# Side-chain replacements in an antibody Fv modelled against a reverse transcriptase-like protein

The target is a reverse transcriptase-like protein, or possibly one domain of it, from a Candidatus Lokiarchaeota archaeon. The site spans several β-strands and their neighbouring helices and loops, mixing aromatic side chains with charged ones.

Target sequence: MVEPLKIYIDGASRGNPGPASCAYLIQKDGKIIKKEARFLGKKTNNEAEYHGIIMALTRAKKYTNDIVYLHSDSQLAIRQLKGEYKVRAANLRMLFNRVKNLLENFENYKLFHLNRDDEFIKICDKMCNDTLDSQGF

Starting Fv: VH: EVKLLESGGGLVQPGGSQKLSCAASGFTVKDSDMSWVRQAPGKGLEWIGEILNKRGKANYTPSLKDKFIISRDNAKNTLYLQMSKVRSEDTALYYCARETVYGLGYWGQGTTLTVSS VL: DIVMTQAAFSNPVTLGTSASISCRSSKSLSYLNGFSYLYWYLQKPGQSPQLLIYQTSNRASGVPDRFSSSGSGTDFTLRISRVEAEDVGVYYCAQFSRLRYTFGGGTKLEIK

Predicted starting complex, target first:
Amino acid sequence: MVEPLKIYIDGASRGNPGPASCAYLIQKDGKIIKKEARFLGKKTNNEAEYHGIIMALTRAKKYTNDIVYLHSDSQLAIRQLKGEYKVRAANLRMLFNRVKNLLENFENYKLFHLNRDDEFIKICDKMCNDTLDSQGF
Amino acid sequence: EVKLLESGGGLVQPGGSQKLSCAASGFTVKDSDMSWVRQAPGKGLEWIGEILNKRGKANYTPSLKDKFIISRDNAKNTLYLQMSKVRSEDTALYYCARETVYGLGYWGQGTTLTVSS
Amino acid sequence: DIVMTQAAFSNPVTLGTSASISCRSSKSLSYLNGFSYLYWYLQKPGQSPQLLIYQTSNRASGVPDRFSSSGSGTDFTLRISRVEAEDVGVYYCAQFSRLRYTFGGGTKLEIK
Repeated sequence: MVEPLKIYIDGASRGNPGPASCAYLIQKDGKIIKKEARFLGKKTNNEAEYHGIIMALTRAKKYTNDIVYLHSDSQLAIRQLKGEYKVRAANLRMLFNRVKNLLENFENYKLFHLNRDDEFIKICDKMCNDTLDSQGF
Repeated sequence: EVKLLESGGGLVQPGGSQKLSCAASGFTVKDSDMSWVRQAPGKGLEWIGEILNKRGKANYTPSLKDKFIISRDNAKNTLYLQMSKVRSEDTALYYCARETVYGLGYWGQGTTLTVSS
Repeated sequence: DIVMTQAAFSNPVTLGTSASISCRSSKSLSYLNGFSYLYWYLQKPGQSPQLLIYQTSNRASGVPDRFSSSGSGTDFTLRISRVEAEDVGVYYCAQFSRLRYTFGGGTKLEIK
């Protein structure tokens, strides 16, 4: 059976909006195969989370066309992507639509909410904070 | 308010075909992952399969995939379960369910299919 | 194929005491980070199933805090402190893997 590509996301903002960053971690076959973080400039927490998802799914295309499991500690983002919440803000709707389009690159995908104390979510959180620290924020 | 109402059960002859419906309100079926689950009399729950949001791809319990087809009509906001070549062991209460962030969070009351001998 | 195994009956419990319900999988459900896609459902008499626990230990919305769950690998446990009459029903564990859910056979909670 095909092993899913497991993706873990975090977005951070110091202020809402404020200096923001996003990070992802990709795990496959029991190994972390990619980690990346990016400074985003001034963004809200929700925007940062969506940018993290976009960055991760864009990278994931290089590893698989098949199964992706996406994990985020943002209940809002996951519930919006699962159709439980409406996306009202225009800027979030643009990011939401980019995520929905990127998900179509994969044969199957599932979306999961995880608690902040998840080991991999904590790694992404640290990468976000390190990125902000490196920018002097 | 989220509501799911299954219909289309009843009596079916062995070898026959049947199509069950699940009318949804309070949310949009095409934006949700939707499942069918059955429960034979006196037995436990058996997940049949799901149809994924927007894309409409269906996934099934492997032993059941040749028996069932899950589909939807987005204009009617309705989920379907098509079954063929029914046998006595297909007698069950059939539920539709909506997947939320928590799992299968909303369930209908079910519709009973009875396969006569 | 993953098989989820539960005993058909719990030991009968007195109202106000604690109950435990076990669930075993035929294969480990734990991921590298210790995470498992493991769920618990309650089906009260004459009712549709309702979600109690998601992802091993998280209570669903509206579920009282006297319900708790833990486990890893192949062994998972639902605990009910101070059992109430409304807790009567059949408890199902379920796992998600390979793009599908698999339910256990269900455990009937009895009060005596």

All structures here are models, and every binding outcome is computed from a modelled interface rather than measured. Binder residues carry the prefix HC (heavy chain) or LC (light chain), and unprefixed residues belong to the target. Numbering is sequential along each chain.

In the starting model, HC Asp33, HC Glu50 and HC Glu99 form salt bridges with Lys110, while HC Val101 rests against Ile78, Arg79 and His113. Light-chain aromatics cover Tyr69 and Phe112. Each mutant is built on, and compared with, the current lead, initially this design.

## 1. HC 53 in CDR-H2

HC p.Asn53Met is predicted to improve binding greatly. The asparagine hydrogen-bonds to Tyr109, whereas methionine lies against both Tyr109 and Lys82, plausibly because its flexible, nonpolar chain suits the ring and the lysine's aliphatic stem. HC Arg55 and HC Tyr102 gain hydrogen bonds to the Glu107 backbone and Arg79, respectively, although HC Lys57 loses its salt bridge to Glu107. This mutant becomes the current lead.

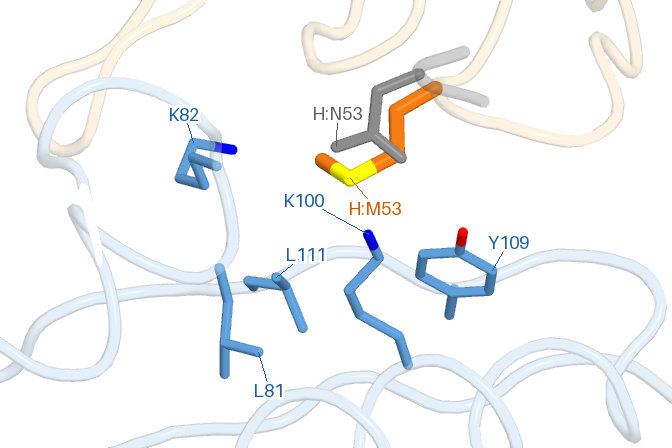
HC p.Asn53Met beside Lys82, Lys100 and Tyr109, with the old side chain gray, the new one orange and target residues blue. Dashes in these pictures mark polar contacts in a single prediction; some don't hold up in repeat predictions, and the text doesn't count them.

## 2. HC 32 in CDR-H1

With HC p.Ser32Gln, computed binding goes down. Serine hydrogen-bonds to the Lys82 backbone, but glutamine only grazes Lys82, Gly83 and Glu84, and may be too long to make that bond. New CDR-H3 contacts come with losses in CDR-H2, and serine is retained.

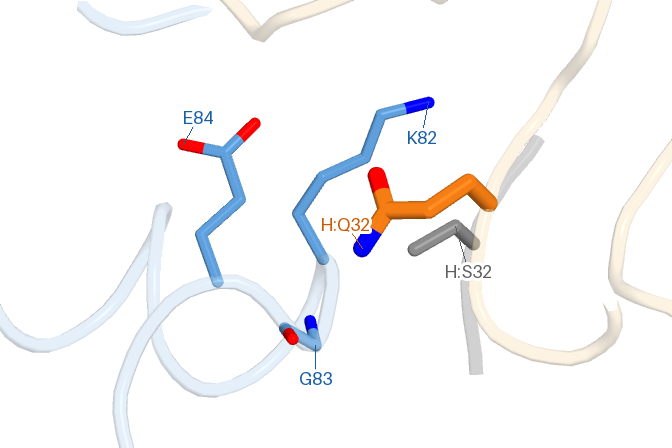
HC p.Ser32Gln near Lys82, Gly83 and Glu84.

## 3. HC 59, LC 32 and LC 37

Combining HC p.Asn59Arg, LC p.Leu32Val and LC p.Tyr37Trp makes predicted affinity fall sharply. In the current lead, HC Asn59 (CDR-H2) hydrogen-bonds to Asn108. In CDR-L1, LC Leu32 touches Phe120, and LC Tyr37 lies against Tyr69, His71 and Phe112, hydrogen-bonding to the histidine. The mutant cannot be placed reliably, so its contacts are unknown and no single replacement can be blamed. None is kept.

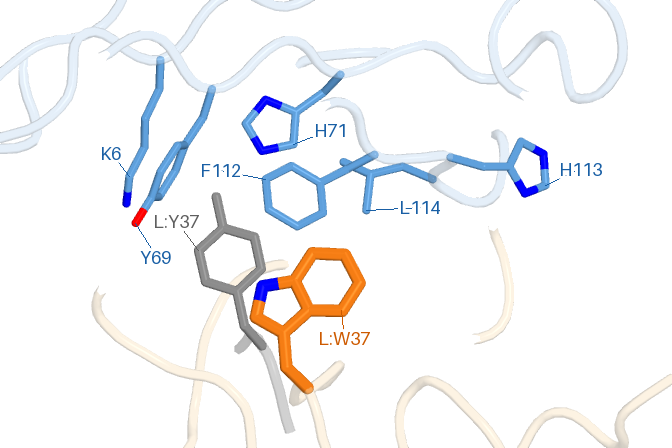
LC p.Tyr37Trp with Tyr69, His71 and Phe112.

## 4. LC 99 in CDR-L3

Predicted binding is essentially unchanged by LC p.Leu99Ile. Isoleucine keeps leucine's contacts with Ile67 and Asn108, reaches Tyr69 and Lys110, and adds a backbone hydrogen bond to Tyr69. However, LC Phe96 loses touch with Tyr69, so gains and losses may cancel. Leucine stays.

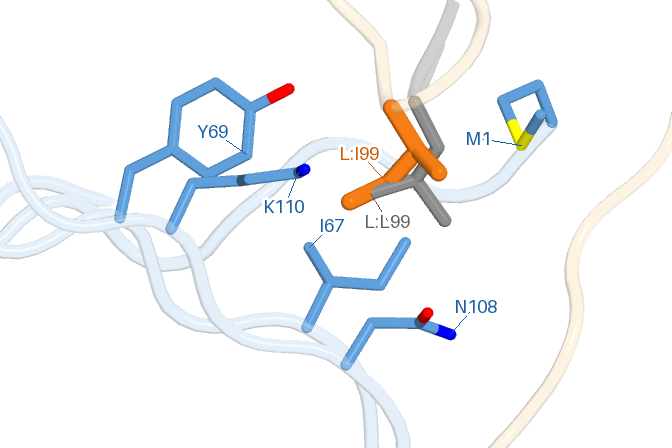
LC p.Leu99Ile among Ile67, Tyr69, Asn108 and Lys110.

## 5. HC 31, LC 37 and LC 54

Together, HC p.Asp31Ala, LC p.Tyr37Trp and LC p.Tyr54Arg are predicted to impair binding severely. Originally, HC Asp31 (CDR-H1) brushes Leu81 to Gly83, and the framework residue LC Tyr54 brushes Gln75 and His113. No trustworthy complex emerges, and the set is dropped. The tryptophan, shared with mutant 3, may crowd the space beside His71, but it is never tested alone.

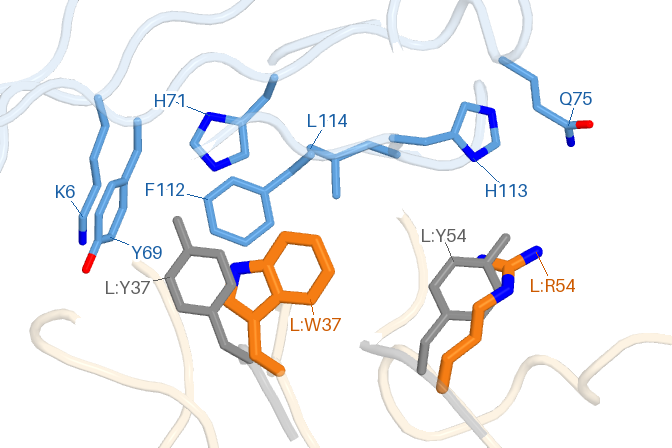
LC p.Tyr37Trp and LC p.Tyr54Arg near His71, Gln75, Phe112 and His113.

## 6. HC 32, LC 33 and LC 99

Predicted affinity falls with HC p.Ser32Ala, LC p.Asn33Lys and LC p.Leu99Asp. Alanine lacks the hydroxyl that bonds to the Lys82 backbone. In CDR-L1, lysine finds no lasting partner, whereas LC Asn33 hydrogen-bonds to Asp118 and touches Phe120. Aspartate, poorly suited to a nonpolar neighbour, leaves Ile67 and only skims Asn108. Any of these losses could contribute, and the current lead stands.

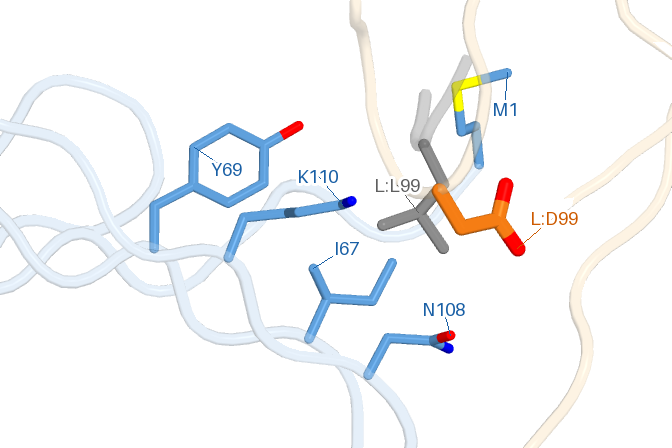
LC p.Leu99Asp beside Ile67 and Asn108.

## 7. HC 53 in CDR-H2

HC p.Met53Leu reduces predicted binding. Leucine still meets Tyr109, adding a backbone hydrogen bond to it, but gives up methionine's contact with Lys82. Because both side chains are nonpolar, shape probably matters here as well as hydrophobicity. Methionine is retained.

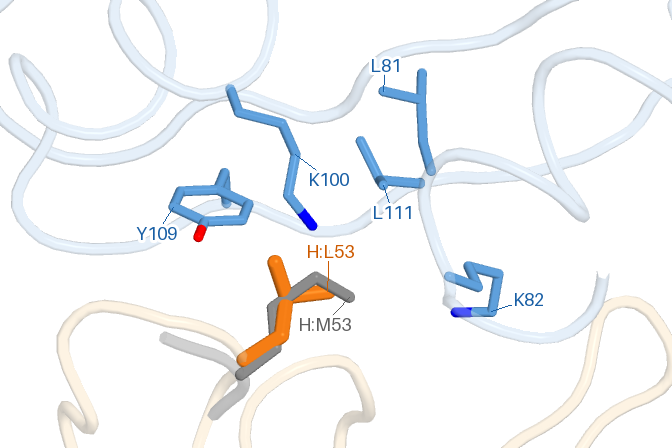
HC p.Met53Leu with Lys82 and Tyr109.

## 8. HC 102, LC 32 and LC 33

Computed binding goes down when HC p.Tyr102Val, LC p.Leu32Ser and LC p.Asn33Phe are combined. In CDR-H3, valine loses the tyrosine's hydrogen bond to Arg79 and makes no persistent contact. LC Ser32 stays against Phe120 and takes over hydrogen bonding to Asp118, while LC Phe33 leaves both residues for Glu119. The individual effects cannot be separated, and none of the replacements is carried forward.

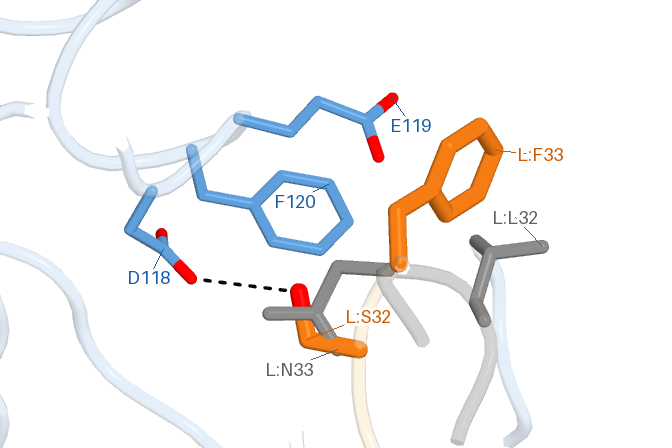
LC p.Leu32Ser and LC p.Asn33Phe near Asp118, Glu119 and Phe120, with the old binder laid onto the new pose.

## 9. HC 54 in CDR-H2

Predicted affinity falls steeply with HC p.Lys54Tyr. The lysine lies against Lys100 despite their shared positive charge, whereas tyrosine settles on Glu104 and Tyr109. Relieving that repulsion looks favourable, and neighbouring residues gain polar contacts, so the contacts do not explain the result. Lysine stays.

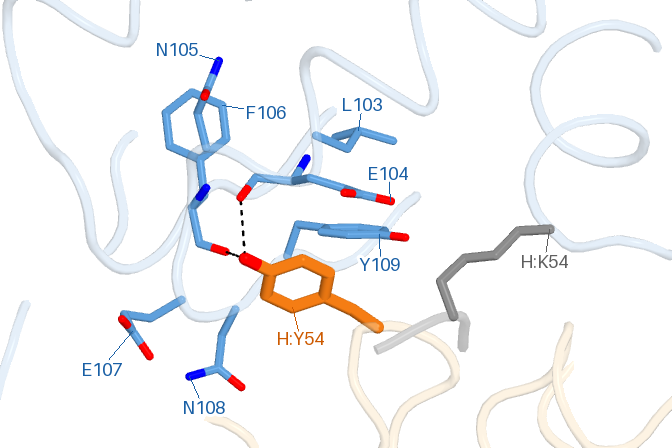
HC p.Lys54Tyr near Glu104 and Tyr109.

## 10. HC 33 in CDR-H1

With HC p.Asp33Phe, computed binding goes up. A salt bridge to Lys110 is exchanged for packing against Tyr109 and Lys110. Since HC Glu50 and HC Glu99 also serve this lysine, the aspartate may be dispensable, leaving room for a ring to bury nonpolar surface. HC Thr28 now engages Gly83 and HC Asp31 pairs with Lys100, while HC Met53 loses its contacts. The mutant becomes the current lead.

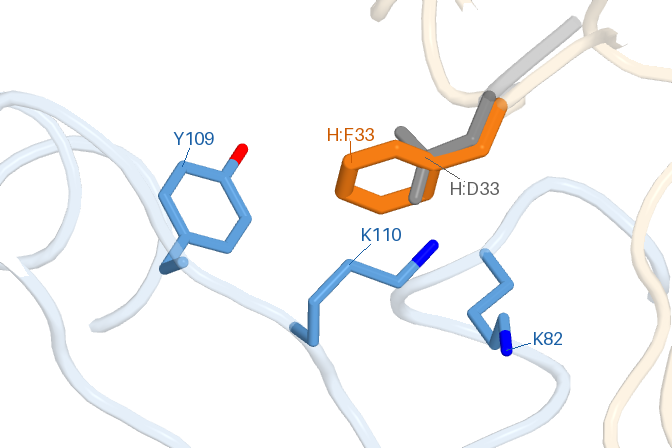
HC p.Asp33Phe with Lys82, Tyr109 and Lys110.

## 11. LC 32 in CDR-L1

LC p.Leu32Ser, now made alone, leaves predicted binding about the same. Serine touches Gly30 instead of Phe120, and LC Tyr37 picks up contact with Tyr69. Leucine's packing on Phe120 therefore seems replaceable, but with no clear gain the current lead is kept.

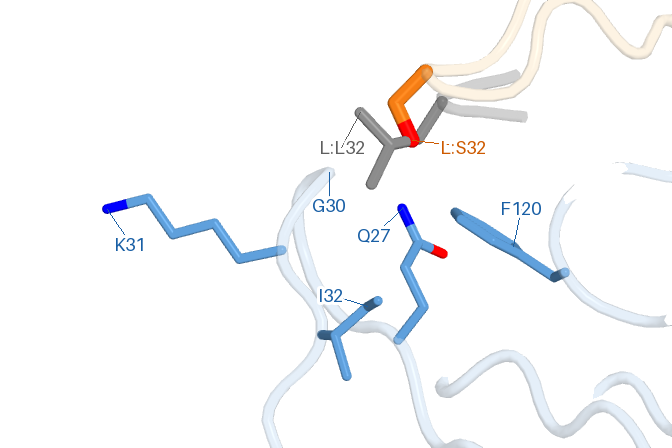
LC p.Leu32Ser near Gly30 and Phe120.

## 12. HC 57 in CDR-H2

HC p.Lys57Tyr is predicted to impair binding greatly. Lysine runs along Glu107 and Asn108, and in several models forms a salt bridge with the glutamate. Tyrosine lacks that charge and flexibility, though the mutant's pose is too uncertain to confirm this explanation. It is discarded.

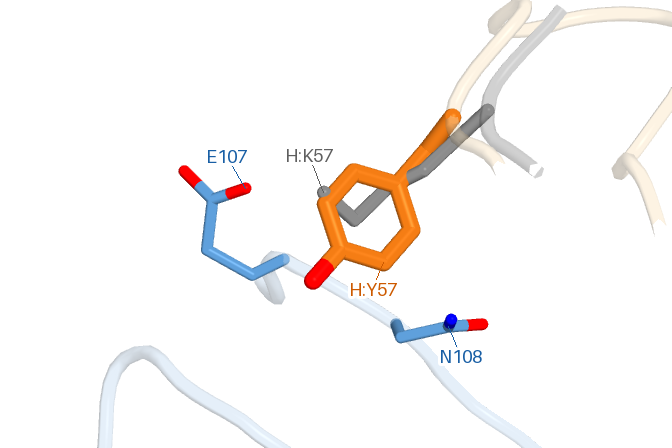
HC p.Lys57Tyr beside Glu107 and Asn108.

## 13. HC 100 in CDR-H3

Predicted binding is reduced by HC p.Thr100Glu. Like threonine, glutamate contacts Glu84 and makes a backbone hydrogen bond to Lys82, but it also brings a negative charge close to Glu84. HC Arg98 loses its packing on Glu84, and HC Tyr102 its bond to Arg79. Repulsion, extra bulk or both may be responsible, and threonine stays.

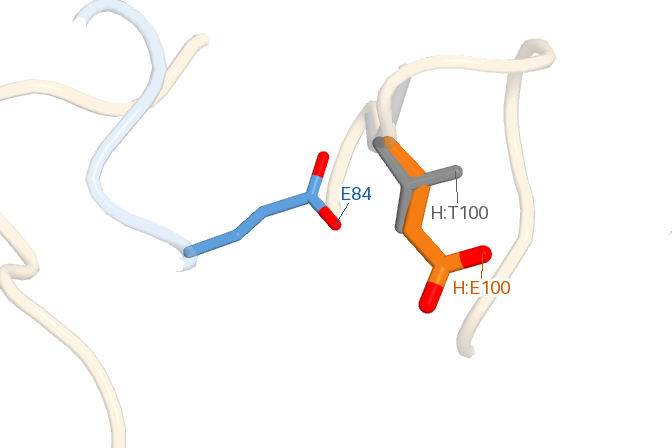
HC p.Thr100Glu next to Glu84.

## 14. LC 37 in CDR-L1

Predicted affinity falls with LC p.Tyr37Phe. The ring remains on Phe112 and reaches Leu114, but loses both the packing and the hydrogen bond with His71. LC Asn58 also loses its bond to Asn115. As only a hydroxyl is removed, that group probably helps anchor the light chain. Tyrosine is retained.

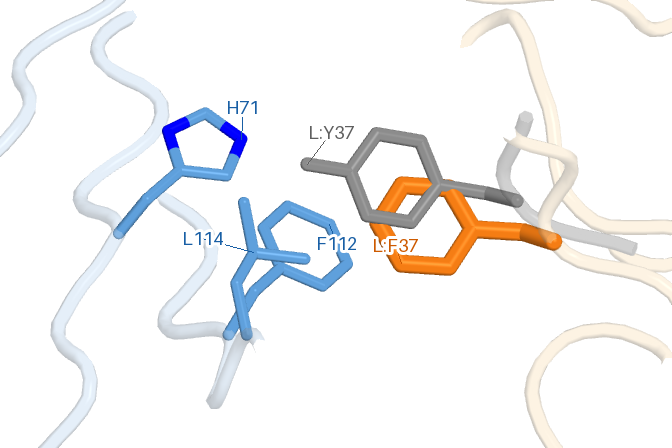
LC p.Tyr37Phe with His71, Phe112 and Leu114.

## 15. HC 53, HC 101 and HC 102

The combination of HC p.Met53Pro, HC p.Val101Ile and HC p.Tyr102Glu is predicted to improve binding. Methionine has no stable contact in the current lead, and proline only lightly meets Lys100, Glu104 and Tyr109. Isoleucine preserves valine's contacts, including the backbone hydrogen bond to Glu84, and extends to Gln75. Glutamate forfeits the bond to Arg79 without finding another partner.

Nearby, HC Phe33 reaches Leu111, HC Leu52 meets Asn108 and HC Lys54 bonds to Asn101, while the HC Thr28 and HC Asp31 contacts gained in mutant 10 disappear. Fuller packing or a stiffer CDR-H2 could help, but no replacement is isolated. All three enter the current lead.

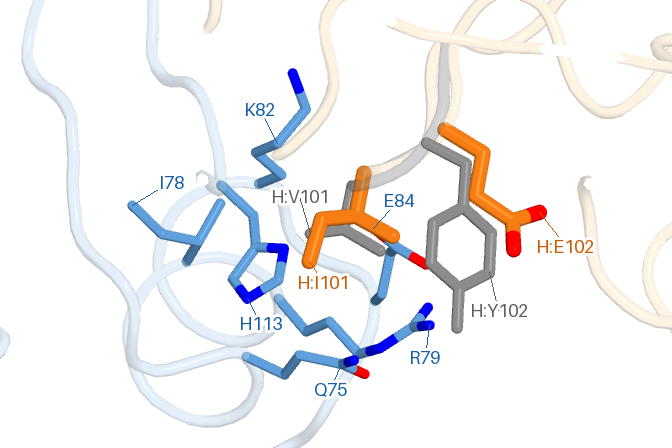
HC p.Val101Ile and HC p.Tyr102Glu near Gln75, Ile78, Arg79 and His113.

## 16. HC 100 in CDR-H3

With HC p.Thr100His, computed binding goes down. Histidine keeps the Glu84 contact and makes a backbone hydrogen bond to Lys82 that threonine lacks in this background, but HC Glu99 stops packing against Lys82. Taken with the glutamate mutant, this suggests that larger side chains disturb their neighbours here. Threonine is kept.

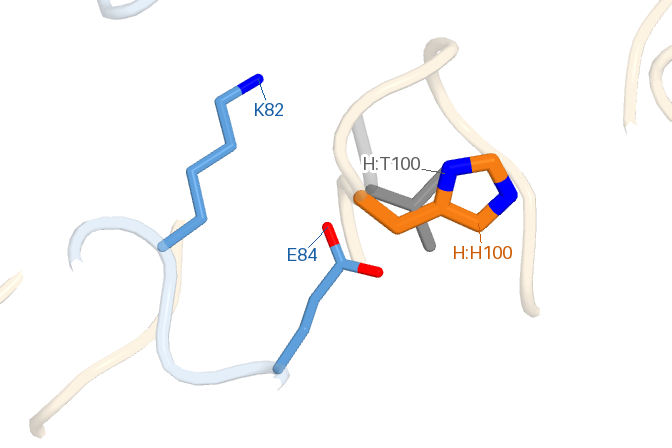
HC p.Thr100His with Lys82 and Glu84.

## 17. HC 53 in CDR-H2

Predicted affinity falls markedly with HC p.Pro53Lys. In place of proline's light contacts, lysine presses on Tyr109 and puts a positive charge near Lys100. HC Leu52 leaves Tyr109, and HC Lys54 trades its Asn101 bond and Glu104 packing for bonds to the target backbone. Repulsion and a rearranged loop are plausible causes, and proline stays.

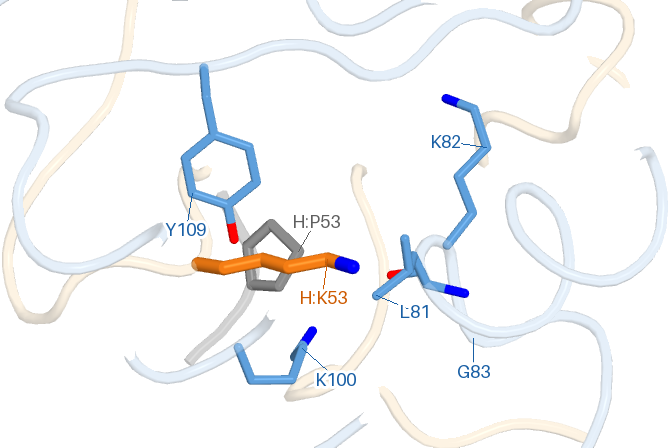
HC p.Pro53Lys near Lys82, Lys100 and Tyr109.

## The resulting design and what the target favours

Mutant 15 is the best design overall. It differs from the start by HC p.Asp33Phe, HC p.Asn53Pro, HC p.Val101Ile and HC p.Tyr102Glu. Its interface is modelled with confidence, and its predicted binding is greatly improved.

Final Fv: VH: EVKLLESGGGLVQPGGSQKLSCAASGFTVKDSFMSWVRQAPGKGLEWIGEILPKRGKANYTPSLKDKFIISRDNAKNTLYLQMSKVRSEDTALYYCARETIEGLGYWGQGTTLTVSS VL: DIVMTQAAFSNPVTLGTSASISCRSSKSLSYLNGFSYLYWYLQKPGQSPQLLIYQTSNRASGVPDRFSSSGSGTDFTLRISRVEAEDVGVYYCAQFSRLRYTFGGGTKLEIK

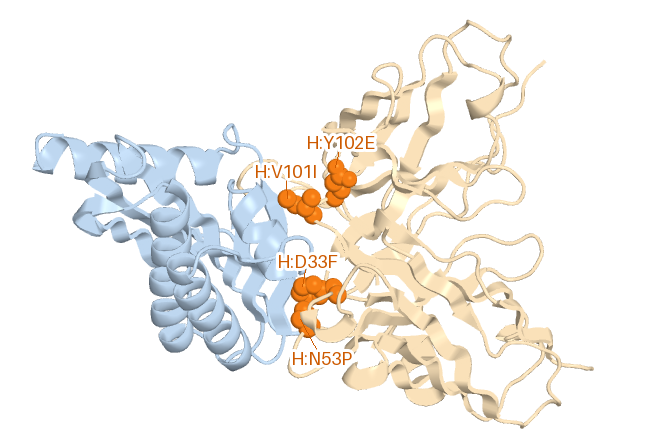
The whole final complex, with the target pale blue, the binder pale orange and side chains that differ from the start as orange spheres.

The predictions favour a mixed interface centred on the strand from Asn108 to Leu114. Around Lys110, they prefer an aromatic ring at HC 33, with HC Glu50 and HC Glu99 supplying salt bridges. Along Glu104 to Asn108, the favoured design keeps HC Lys54, HC Arg55 and HC Lys57, and tyrosine at either lysine position is strongly disfavoured. HC 53 is best uncharged and is sensitive to shape: methionine helps alone, proline belongs to the best combination, and leucine and lysine each lose ground.

Near Lys82 and Glu84, small hydroxyl-bearing residues are preferred at HC 32 and HC 100, while a branched aliphatic side chain at HC 101 covers Ile78, Arg79 and His113. In the light chain, the models favour LC Tyr37 bonded to His71, LC Phe96 over Tyr69 and Phe112, and leucine or isoleucine at LC 99 against Ile67. LC 32 tolerates serine. The predictions argue against removing the LC Tyr37 hydroxyl, enlarging HC 32 or HC 100, and introducing like charges opposite Glu84 or Lys100.